# Shaping a minibinder against an Ltp family lipoprotein

The starting design is a helical minibinder of 84 residues that rests mainly through its first and third helices on the target, an Ltp family lipoprotein from Nocardioidaceae. All structures and binding changes described here come from computer prediction, not from experiment.

Target sequence: MGGSGSDSSGDKEDTTASAQKNTESEKSTEESGTTKTKKKAKTEKAAPKLTKQQQNAVRSAKNYLEFAGFSREGLIRQLSSDAGDGYSDADATAAVDSLDVNWNAEAVESAKNYLDMTGFSCQGLIQQLSSSAGDRYTQKQAEYGAKKAGAC

Starting binder: SEEEIRAKIIKLRRKLKRRMEANGVESEKFEEVFERLAKMAESEDHQKKVKAILAQLMKRLVNGEDLEDFFKQVLEILKRIKSN

The two are predicted to dock like this:
């Protein structure tokens, strides 16, 4: 019943990757039709509609998040950079912000990945996580991640 | 699993190579890095490190960093890890 992936875990990536699965939520799909889906709390809310490019960007964002931890700014850059996926900045931002990501948890995952790859001091890891040449987490997210991963 | 990681390595290799070409970046170390990552992924003891390196490759490409320097660092890291 509820909870059928309306949380962050069953996400828009599935929706875009399964554009055909979206056909099931067929109520005036072209406009707000979405969902009914779901019932009632129906919940009839009009979540903002994403364009097809933005839905593709959500799918890409979920794939990146499944693969590694990302900060909000880092994920947007991964999607929008010419060296990345090449979405527009606006489409990448809309996609990332639609996902309701726990950025502190991402910072912990990134910190653990750095420690799995090589060693870091507490301050060195915080700087790697927060630097614009690194992962671009906020300072507080980087501190949280480094502490929870055990470097501090 | 080992096969899932190897499949992800293959897909990421293709994605990174295409994006390197689109940005005019080349590196002969690219294939050696991916061959070594695939071999390391056969050991469950190293799979976390393989994933961490793959994540950094993706991130550094879009950050505009000189990937050649990072490939050298990766090869040094991989050489320090005996594939036990």
């Amino acid at each position: 019943m509820g909870g059928s992936g309306s949380d962050s875990s069953g996400d828009k990536e599935d929706t875009t990757a399964s554009a055909q699965k979206n056909t099931e939520s067929e109520k005036s799909t072209e406009e707000s039709g979405t969902t009914k889906t779901k019932k009632k709390a129906k919940t009839e809310k009009a979540a903002p509609k994403l364009t097809k490019q933005q839905q593709n960007a959500v799918r890409s964002a979920k794939n990146y998040l499944e693969f590694a931890g990302f900060s909000r700014e880092g994920l947007i850059r991964q999607l929008s950079s010419d060296a990345g996926d090449g979405y527009s900045d606006a489409d990448a931002t809309a996609a990332v912000d639609s996902l309701d990501v726990n950025w502190n948890a991402e910072a912990v995952e990134s910190a653990k990945n750095y420690l799995d790859m090589t060693g870091f001091s507490c301050q060195g890891l915080i700087q790697q996580l927060s630097s614009s040449a690194g992962d671009r987490y906020t300072q507080k997210q980087a501190e949280y991640g480094a502490k929870k991963a055990g470097a501090c | 699993s080992e096969e899932e990681i190897r499949a992800k390595i293959i897909k990421l290799r293709r994605k990174l190579k295409r994006r390197m070409e689109a940005n005019g970046v080349e590196s002969e170390k690219f294939e050696e890095v991916f061959e070594r990552l695939a071999k390391m992924a056969e050991s469950e003891d190293h799979q976390k490190k393989v994933k961490a390196i793959l994540a950094q490759l993706m991130k550094r490409l879009v950050n505009g960093e000189d990937l050649e320097d990072f490939f050298k660092q990766v090869l040094e890291i991989l050489k320090r890890i005996k594939s036990n």

On binder helix 1, Lys8 and Leu12 lie against target Phe67, while Lys15 and Arg19 form salt bridges with target Asp85. Helix 3 sets Met58 against target Tyr64 and Phe67, Gln56 against target Tyr114 and Met117, and Lys59 beside target Asp135. From helix 4, Ile77 reaches target Met117.

Each variant is made from, and compared with, the best design so far, called the template. Mutations always refer to the binder.

## The contact faces of helices 1 and 3

What does R19P + R60F do to the starting design? It is predicted to impair binding, so the template stays. Binder Arg19 pairs with target Asp85 and hydrogen-bonds to the backbone of target Gly84. Proline does neither and may also distort helix 1. Position 60 has little contact before or after, making the proline the likelier cause.

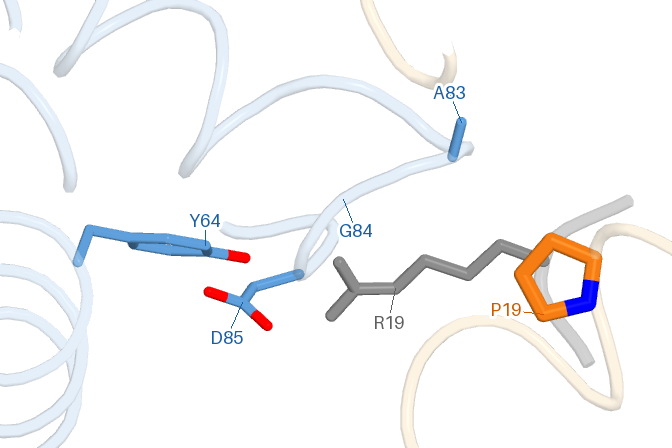
R19P near target Tyr64, Gly84 and Asp85, with the old side chain gray, the new one orange and target residues blue. Here and below, any dashes link polar atoms that lie close in one sampled model; the text follows the consensus of the predictions, so the two can differ.

How does A52Q + M58N fare on helix 3? It scores below the template. Binder Asn58 keeps a backbone hydrogen bond to target Gln78 but loses methionine's packing against target Tyr64 and Phe67, and binder Gln52 only grazes target Asn113 and Asp116. A short, polar side chain is probably a poor partner for the aromatic rings.

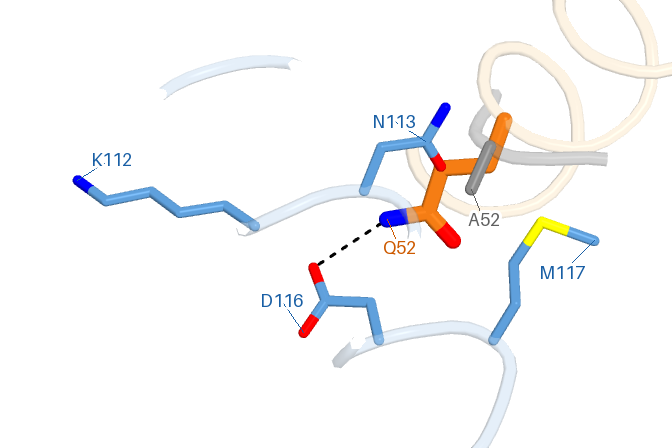
A52Q beside target Asn113, Asp116 and Met117.

What about K59W + N63E, further along the helix? Predicted binding is greatly reduced, and the binder can no longer be placed reliably. In the template, Lys59 pairs with target Asp135, hydrogen-bonds to the Gly69 backbone and leans on target Phe70, while binder Asn63 hydrogen-bonds to target Arg77. Tryptophan cannot supply lysine's charge, a plausible cause, though there are no trustworthy new contacts to inspect.

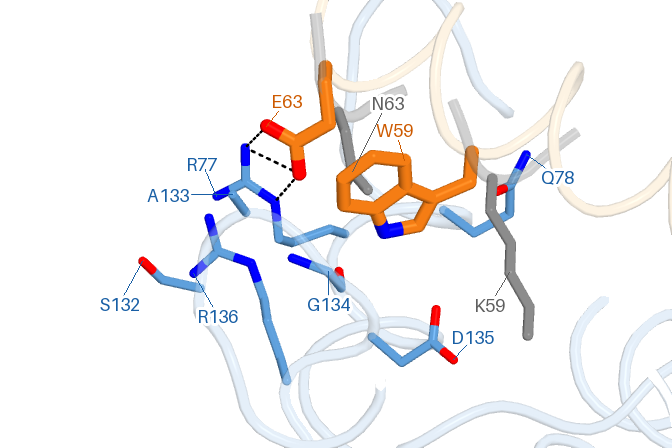
K59W + N63E with target Arg77, Gln78 and Asp135 among the surrounding residues.

## Around target Asp85

Does K8M + K15R change anything? This variant is predicted to bind more tightly and becomes the template. Binder Arg15 keeps lysine's salt bridge to target Asp85 and hydrogen bond to Tyr64, and adds packing and a hydrogen bond at the backbone of target Gly84. Arginine's broad guanidinium group can serve several acceptors at once, which may explain the gain. Binder Met8 touches target Phe67 as lysine did and could also contribute.

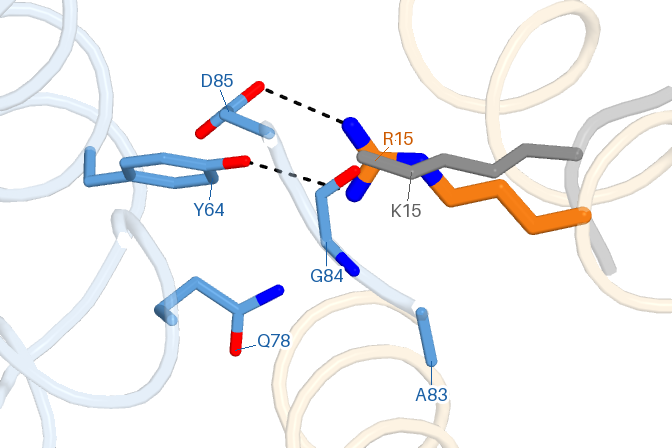
K15R near target Tyr64, Gly84 and Asp85, with the old binder overlaid on the new pose.

What follows from R15Y + Q56R? The result is inferior by the score. Binder Tyr15 hydrogen-bonds to target Gly84 and Asp85, but the salt bridge and the bond to target Tyr64 disappear, even as binder Lys11 picks up a bridge to Asp85. Binder Arg56 still lies against target Tyr114 and Met117, without glutamine's hydrogen bond to Tyr114. Either mutation could be responsible.

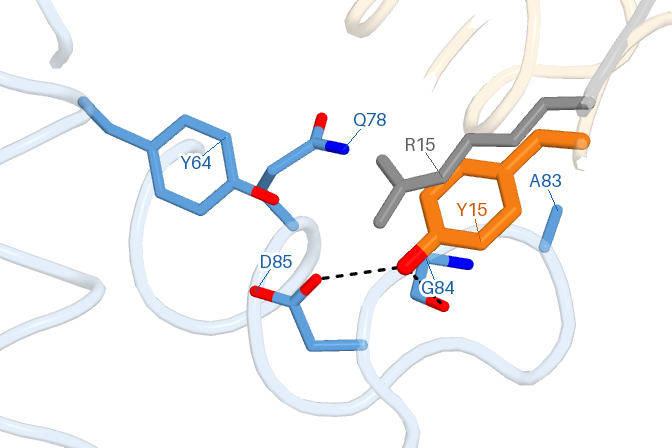
R15Y beside target Tyr64, Gly84 and Asp85.

## Along helix 3

How does K49Y + M58I compare? Predicted binding is improved, and both mutations are carried forward. Binder Tyr49 has no lasting contact, where lysine only brushed target Asp116. Binder Ile58 retains methionine's packing with target Tyr64, Phe67 and Gln78, though not Phe70. Binder Met8 now reaches target Tyr64 and binder Ala55 meets target Ala68, while binder Gln56 loses its bond to target Tyr114. The compact isoleucine may let the helices settle more snugly.

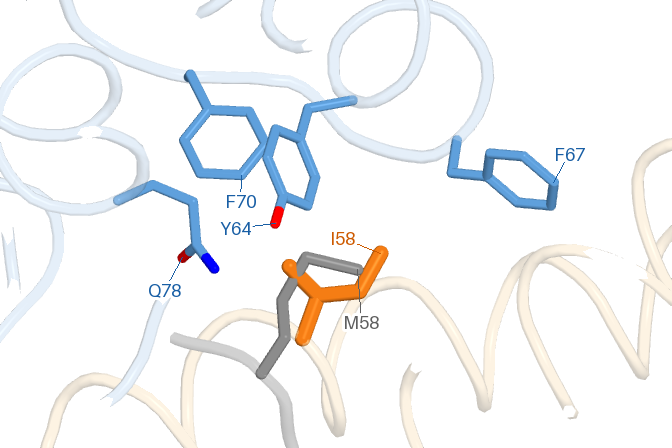
M58I among target Tyr64, Phe67, Phe70 and Gln78.

Where does I53H + V62I land? It scores far below the template. Binder His53 touches target Met117 as isoleucine did, and binder Ile62 adds target Arg77 and Ser81 to valine's contacts with Gln78 and Ala83. Elsewhere, however, binder Ala52 and Gln56 lose their hydrogen bonds to target Asn113, and binder Ala55 leaves target Ala68. Extra bulk at one spot may unseat the rest of the helix.

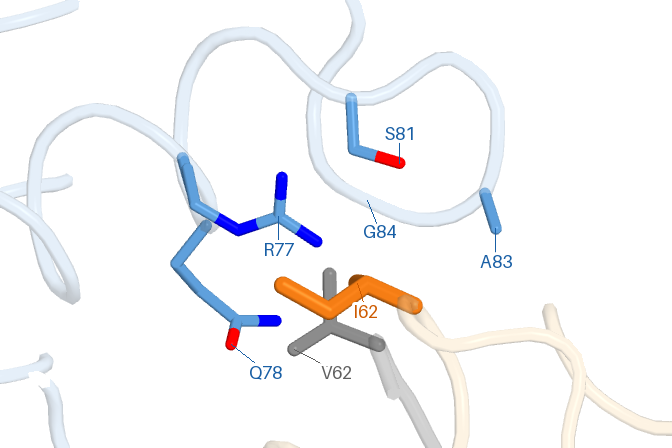
V62I beside target Arg77, Gln78, Ser81 and Ala83.

What is the effect of A52V + L61Y? The variant is predicted to bind much more weakly. Binder Val52 trades alanine's backbone hydrogen bond to target Asn113 for packing against Asn113 and Met117, and binder Tyr61 presses on target Ala83, which leucine only skimmed. Meanwhile binder Arg15 loses its bond to target Tyr64, and binder Ala55 parts from target Ala68. The new contacts seem to come at the expense of established ones.

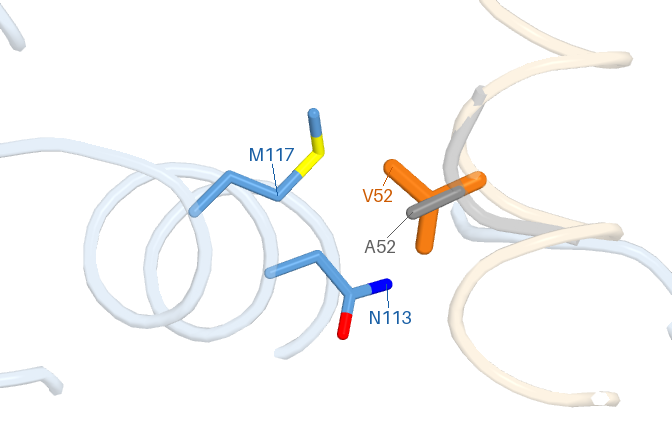
A52V near target Asn113 and Met117, with the old binder overlaid on the new pose.

## Around target Phe67

What happens with E4L + I5Y, near the start of helix 1? The pair is superior by the score and joins the template. Binder Glu4 sat close to target Glu66, placing like charges together, whereas leucine rests against both Glu66 and Phe67. Binder Tyr5 contacts target Phe67, as isoleucine did. Exchanging repulsion for nonpolar contact is a likely benefit, although the tyrosine's share cannot be separated.

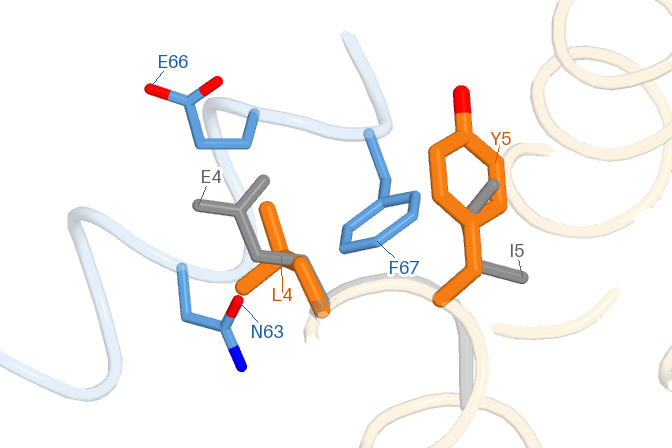
E4L + I5Y near target Asn63, Glu66 and Phe67, with the old binder overlaid on the new pose.

How does the interface respond to I58G + F70Y? Predicted binding is sharply reduced. Glycine has no side chain to cover target Tyr64, Phe67 and Gln78, and offers only a backbone hydrogen bond to Gln78. It also tends to destabilize helices. On helix 4, binder Tyr70 gives up phenylalanine's contact with target Met117, so lost hydrophobic packing at both sites probably contributes.

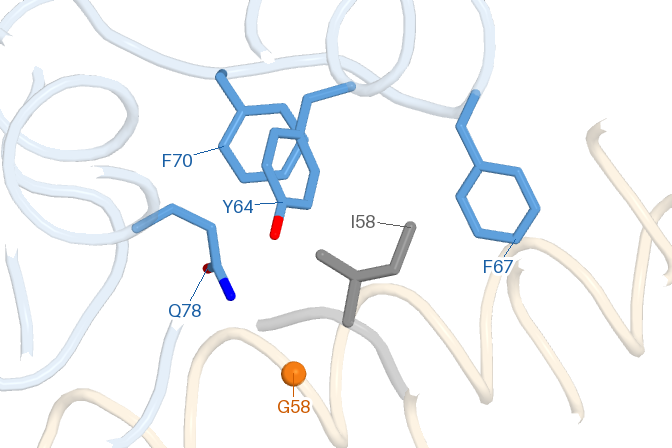
I58G among target Tyr64, Phe67, Phe70 and Gln78.

## Around target Asn113 and Met117

What does N23E + Q56F bring? It is predicted to impair binding severely. Binder Gln56 hydrogen-bonds to target Asn113 and nestles against Asn113, Tyr114 and Met117, while phenylalanine keeps only Met117. Binder position 23 makes no stable contact in either form, so suspicion falls on position 56.

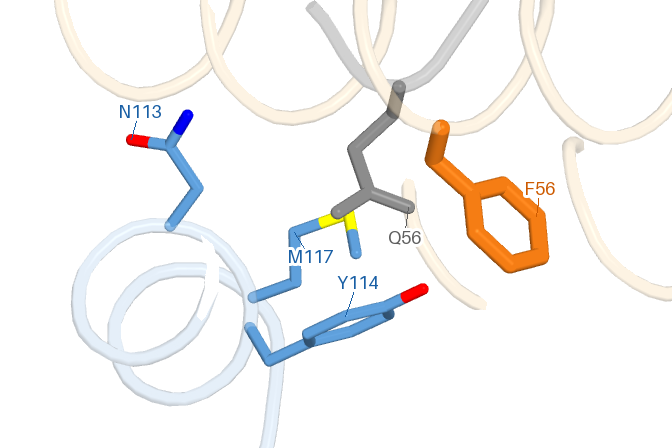
Q56F beside target Asn113, Tyr114 and Met117.

Is A7S + Q56F any different? It too scores far below the template. Neither alanine nor serine at binder position 7 engages the target, and binder Phe56 again holds only target Met117. Binder Lys48 gains a salt bridge with target Asp116, which evidently does not compensate.

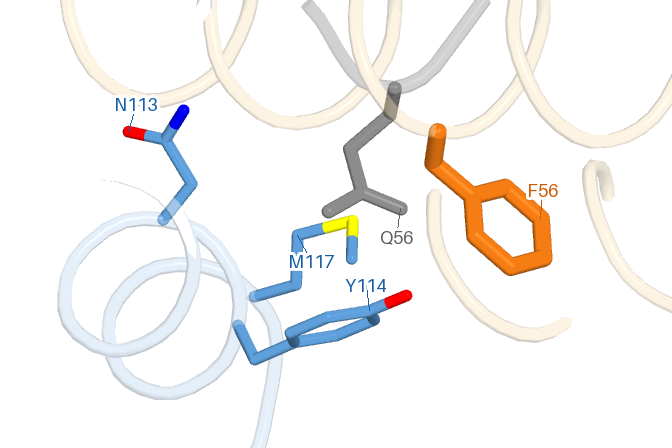
Q56F facing target Asn113, Tyr114 and Met117.

And Q56F + I77K? Predicted binding is again greatly reduced. Here binder Phe56 preserves glutamine's packing partners, though not its hydrogen bond, and binder Lys77 touches target Met117 as isoleucine did. However, binder Ile53, Phe70 and Gln73 all lose their hold on Met117. A similar result with three different companions strongly suggests that phenylalanine is ill suited to position 56.

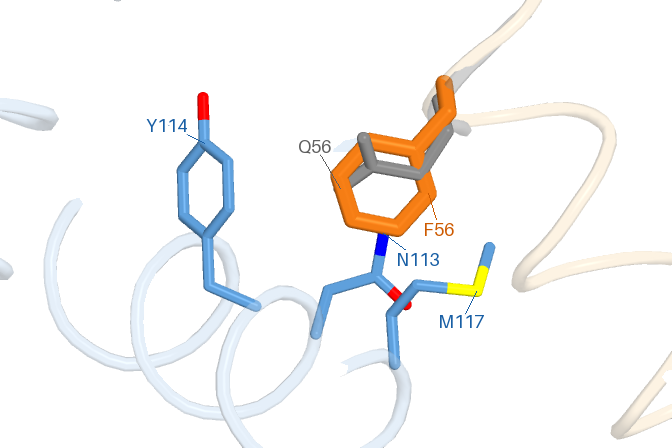
Q56F shown with target Asn113, Tyr114 and Met117.

What comes of A52L + A55G? Predicted binding is essentially unchanged, and the template is retained. In place of alanine's backbone hydrogen bond, binder Leu52 lies against target Asn113, Asp116 and Met117, while binder Gly55 loosens the contact with target Ala68. Binder Ile53 loses target Met117, and binder Gln56 its bond to target Asn113. Gains and losses may cancel. That hydrogen bond is thus dispensable here, and its loss alone is unlikely to explain the Q56F results.

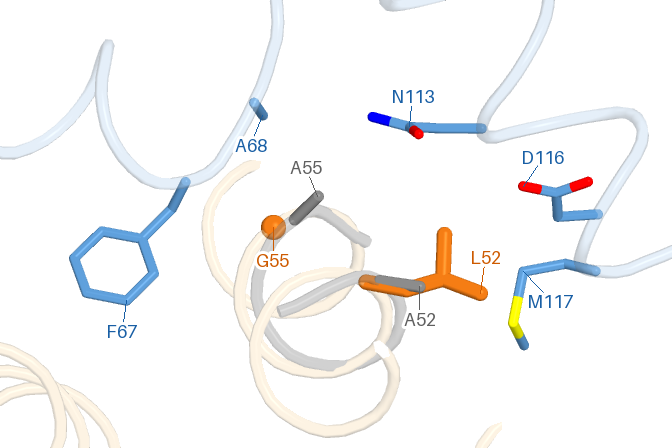
A52L + A55G near target Phe67, Ala68, Asn113, Asp116 and Met117.

## Around target Gln78 and Ala83

How does Y5R + V62I turn out? It is far inferior by the score. Binder Arg5 maintains tyrosine's contact with target Phe67. Binder Ile62 again extends to target Arg77 and Ser81, and again binder Ala52 and Gln56 lose their bonds to target Asn113. The repeated pattern suggests that even one added carbon at position 62 shifts helix 3, although V62I is not tested alone.

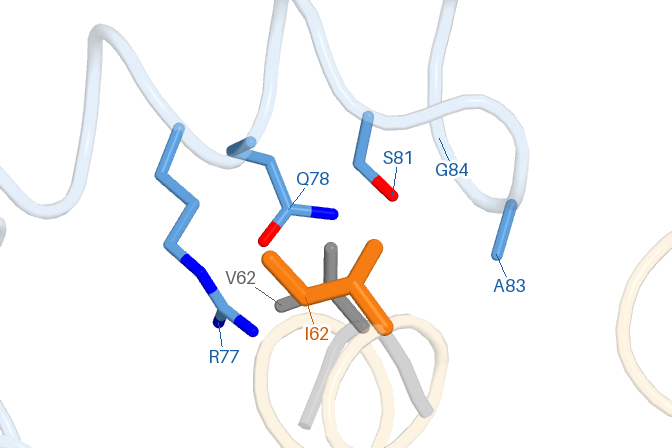
V62I facing target Arg77, Gln78, Ser81 and Ala83.

What should we expect from R15E + V62N? This variant is predicted to bind more weakly. Binder Glu15 puts a negative charge beside target Asp85, where arginine formed a salt bridge. Binder Asn62 keeps valine's contact with target Gln78 but not Ala83, and binder Ile58 slips off target Phe67 and Gln78. Repulsion and poorer packing could both play a part.

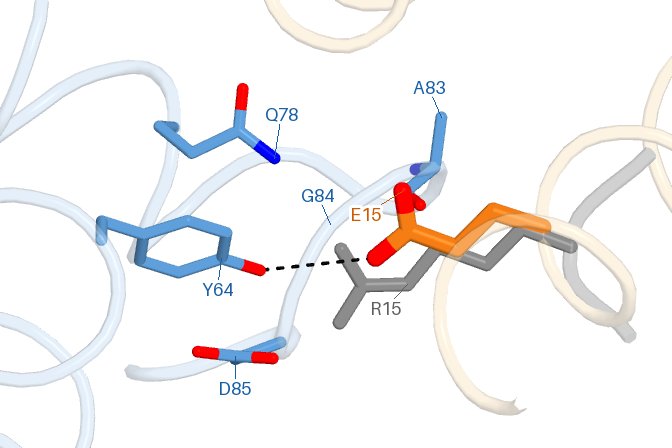
R15E near target Ala83, Gly84 and Asp85.

Where does Y49V + I58K leave the design? Predicted binding is heavily reduced, and no dependable arrangement of the complex emerges. Binder Tyr49 has no lasting contact to lose, but binder Ile58 sits against target Tyr64, Phe67 and Gln78. The cost of burying a charge in that largely aromatic site is the likely explanation.

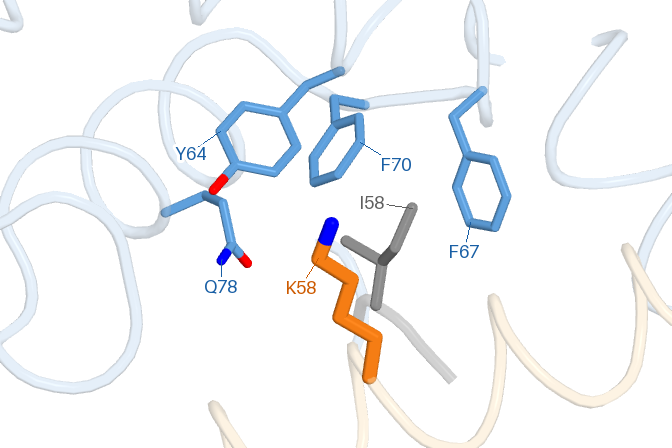
I58K with target Tyr64, Phe67, Phe70 and Gln78.

## The whole interface

The best design carries E4L + I5Y + K8M + K15R + K49Y + M58I. It scores far above the starting design, and its interface is predicted with confidence.

Final binder: SEELYRAMIIKLRRRLKRRMEANGVESEKFEEVFERLAKMAESEDHQKYVKAILAQLIKRLVNGEDLEDFFKQVLEILKRIKSN

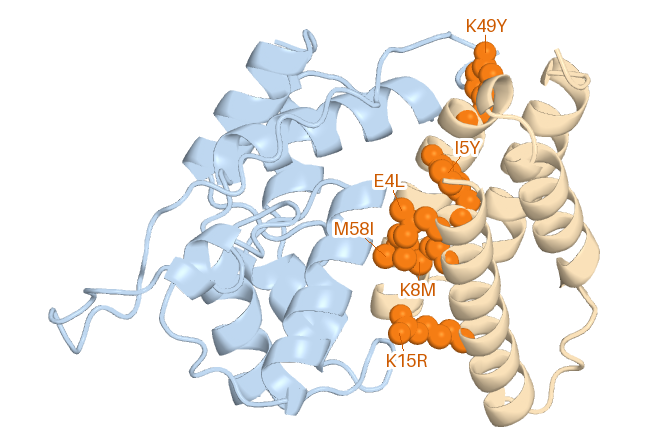
The final complex, with the target pale blue, the binder pale orange and side chains that differ from the start as orange spheres.

Because the mutations come in pairs, preferences at single positions are inferences. The predictions favor hydrophobic cover for target Phe67 and neighboring Tyr64, supplied by binder Leu4, Tyr5, Met8, Leu54 and Ile58. Position 58 appears to need a substantial nonpolar side chain, since variants with asparagine, glycine or lysine all score lower. Binder Ile53, Phe70 and Ile77 form a second hydrophobic patch around target Met117.

At the target's acidic residues, the predictions favor positive partners: binder Arg15, supported by Lys11, for target Asp85, and binder Lys59 for target Asp135. Along helix 3 they favor keeping glutamine at 56, against target Asn113, Tyr114 and Met117, and valine at 62, against target Gln78 and Ala83.

They argue against acidic side chains facing target Glu66 or Asp85, proline within helix 1, phenylalanine at 56 and isoleucine at 62. A larger side chain can gain contacts locally while predicted binding falls, so judge each mutation by what happens across the whole interface.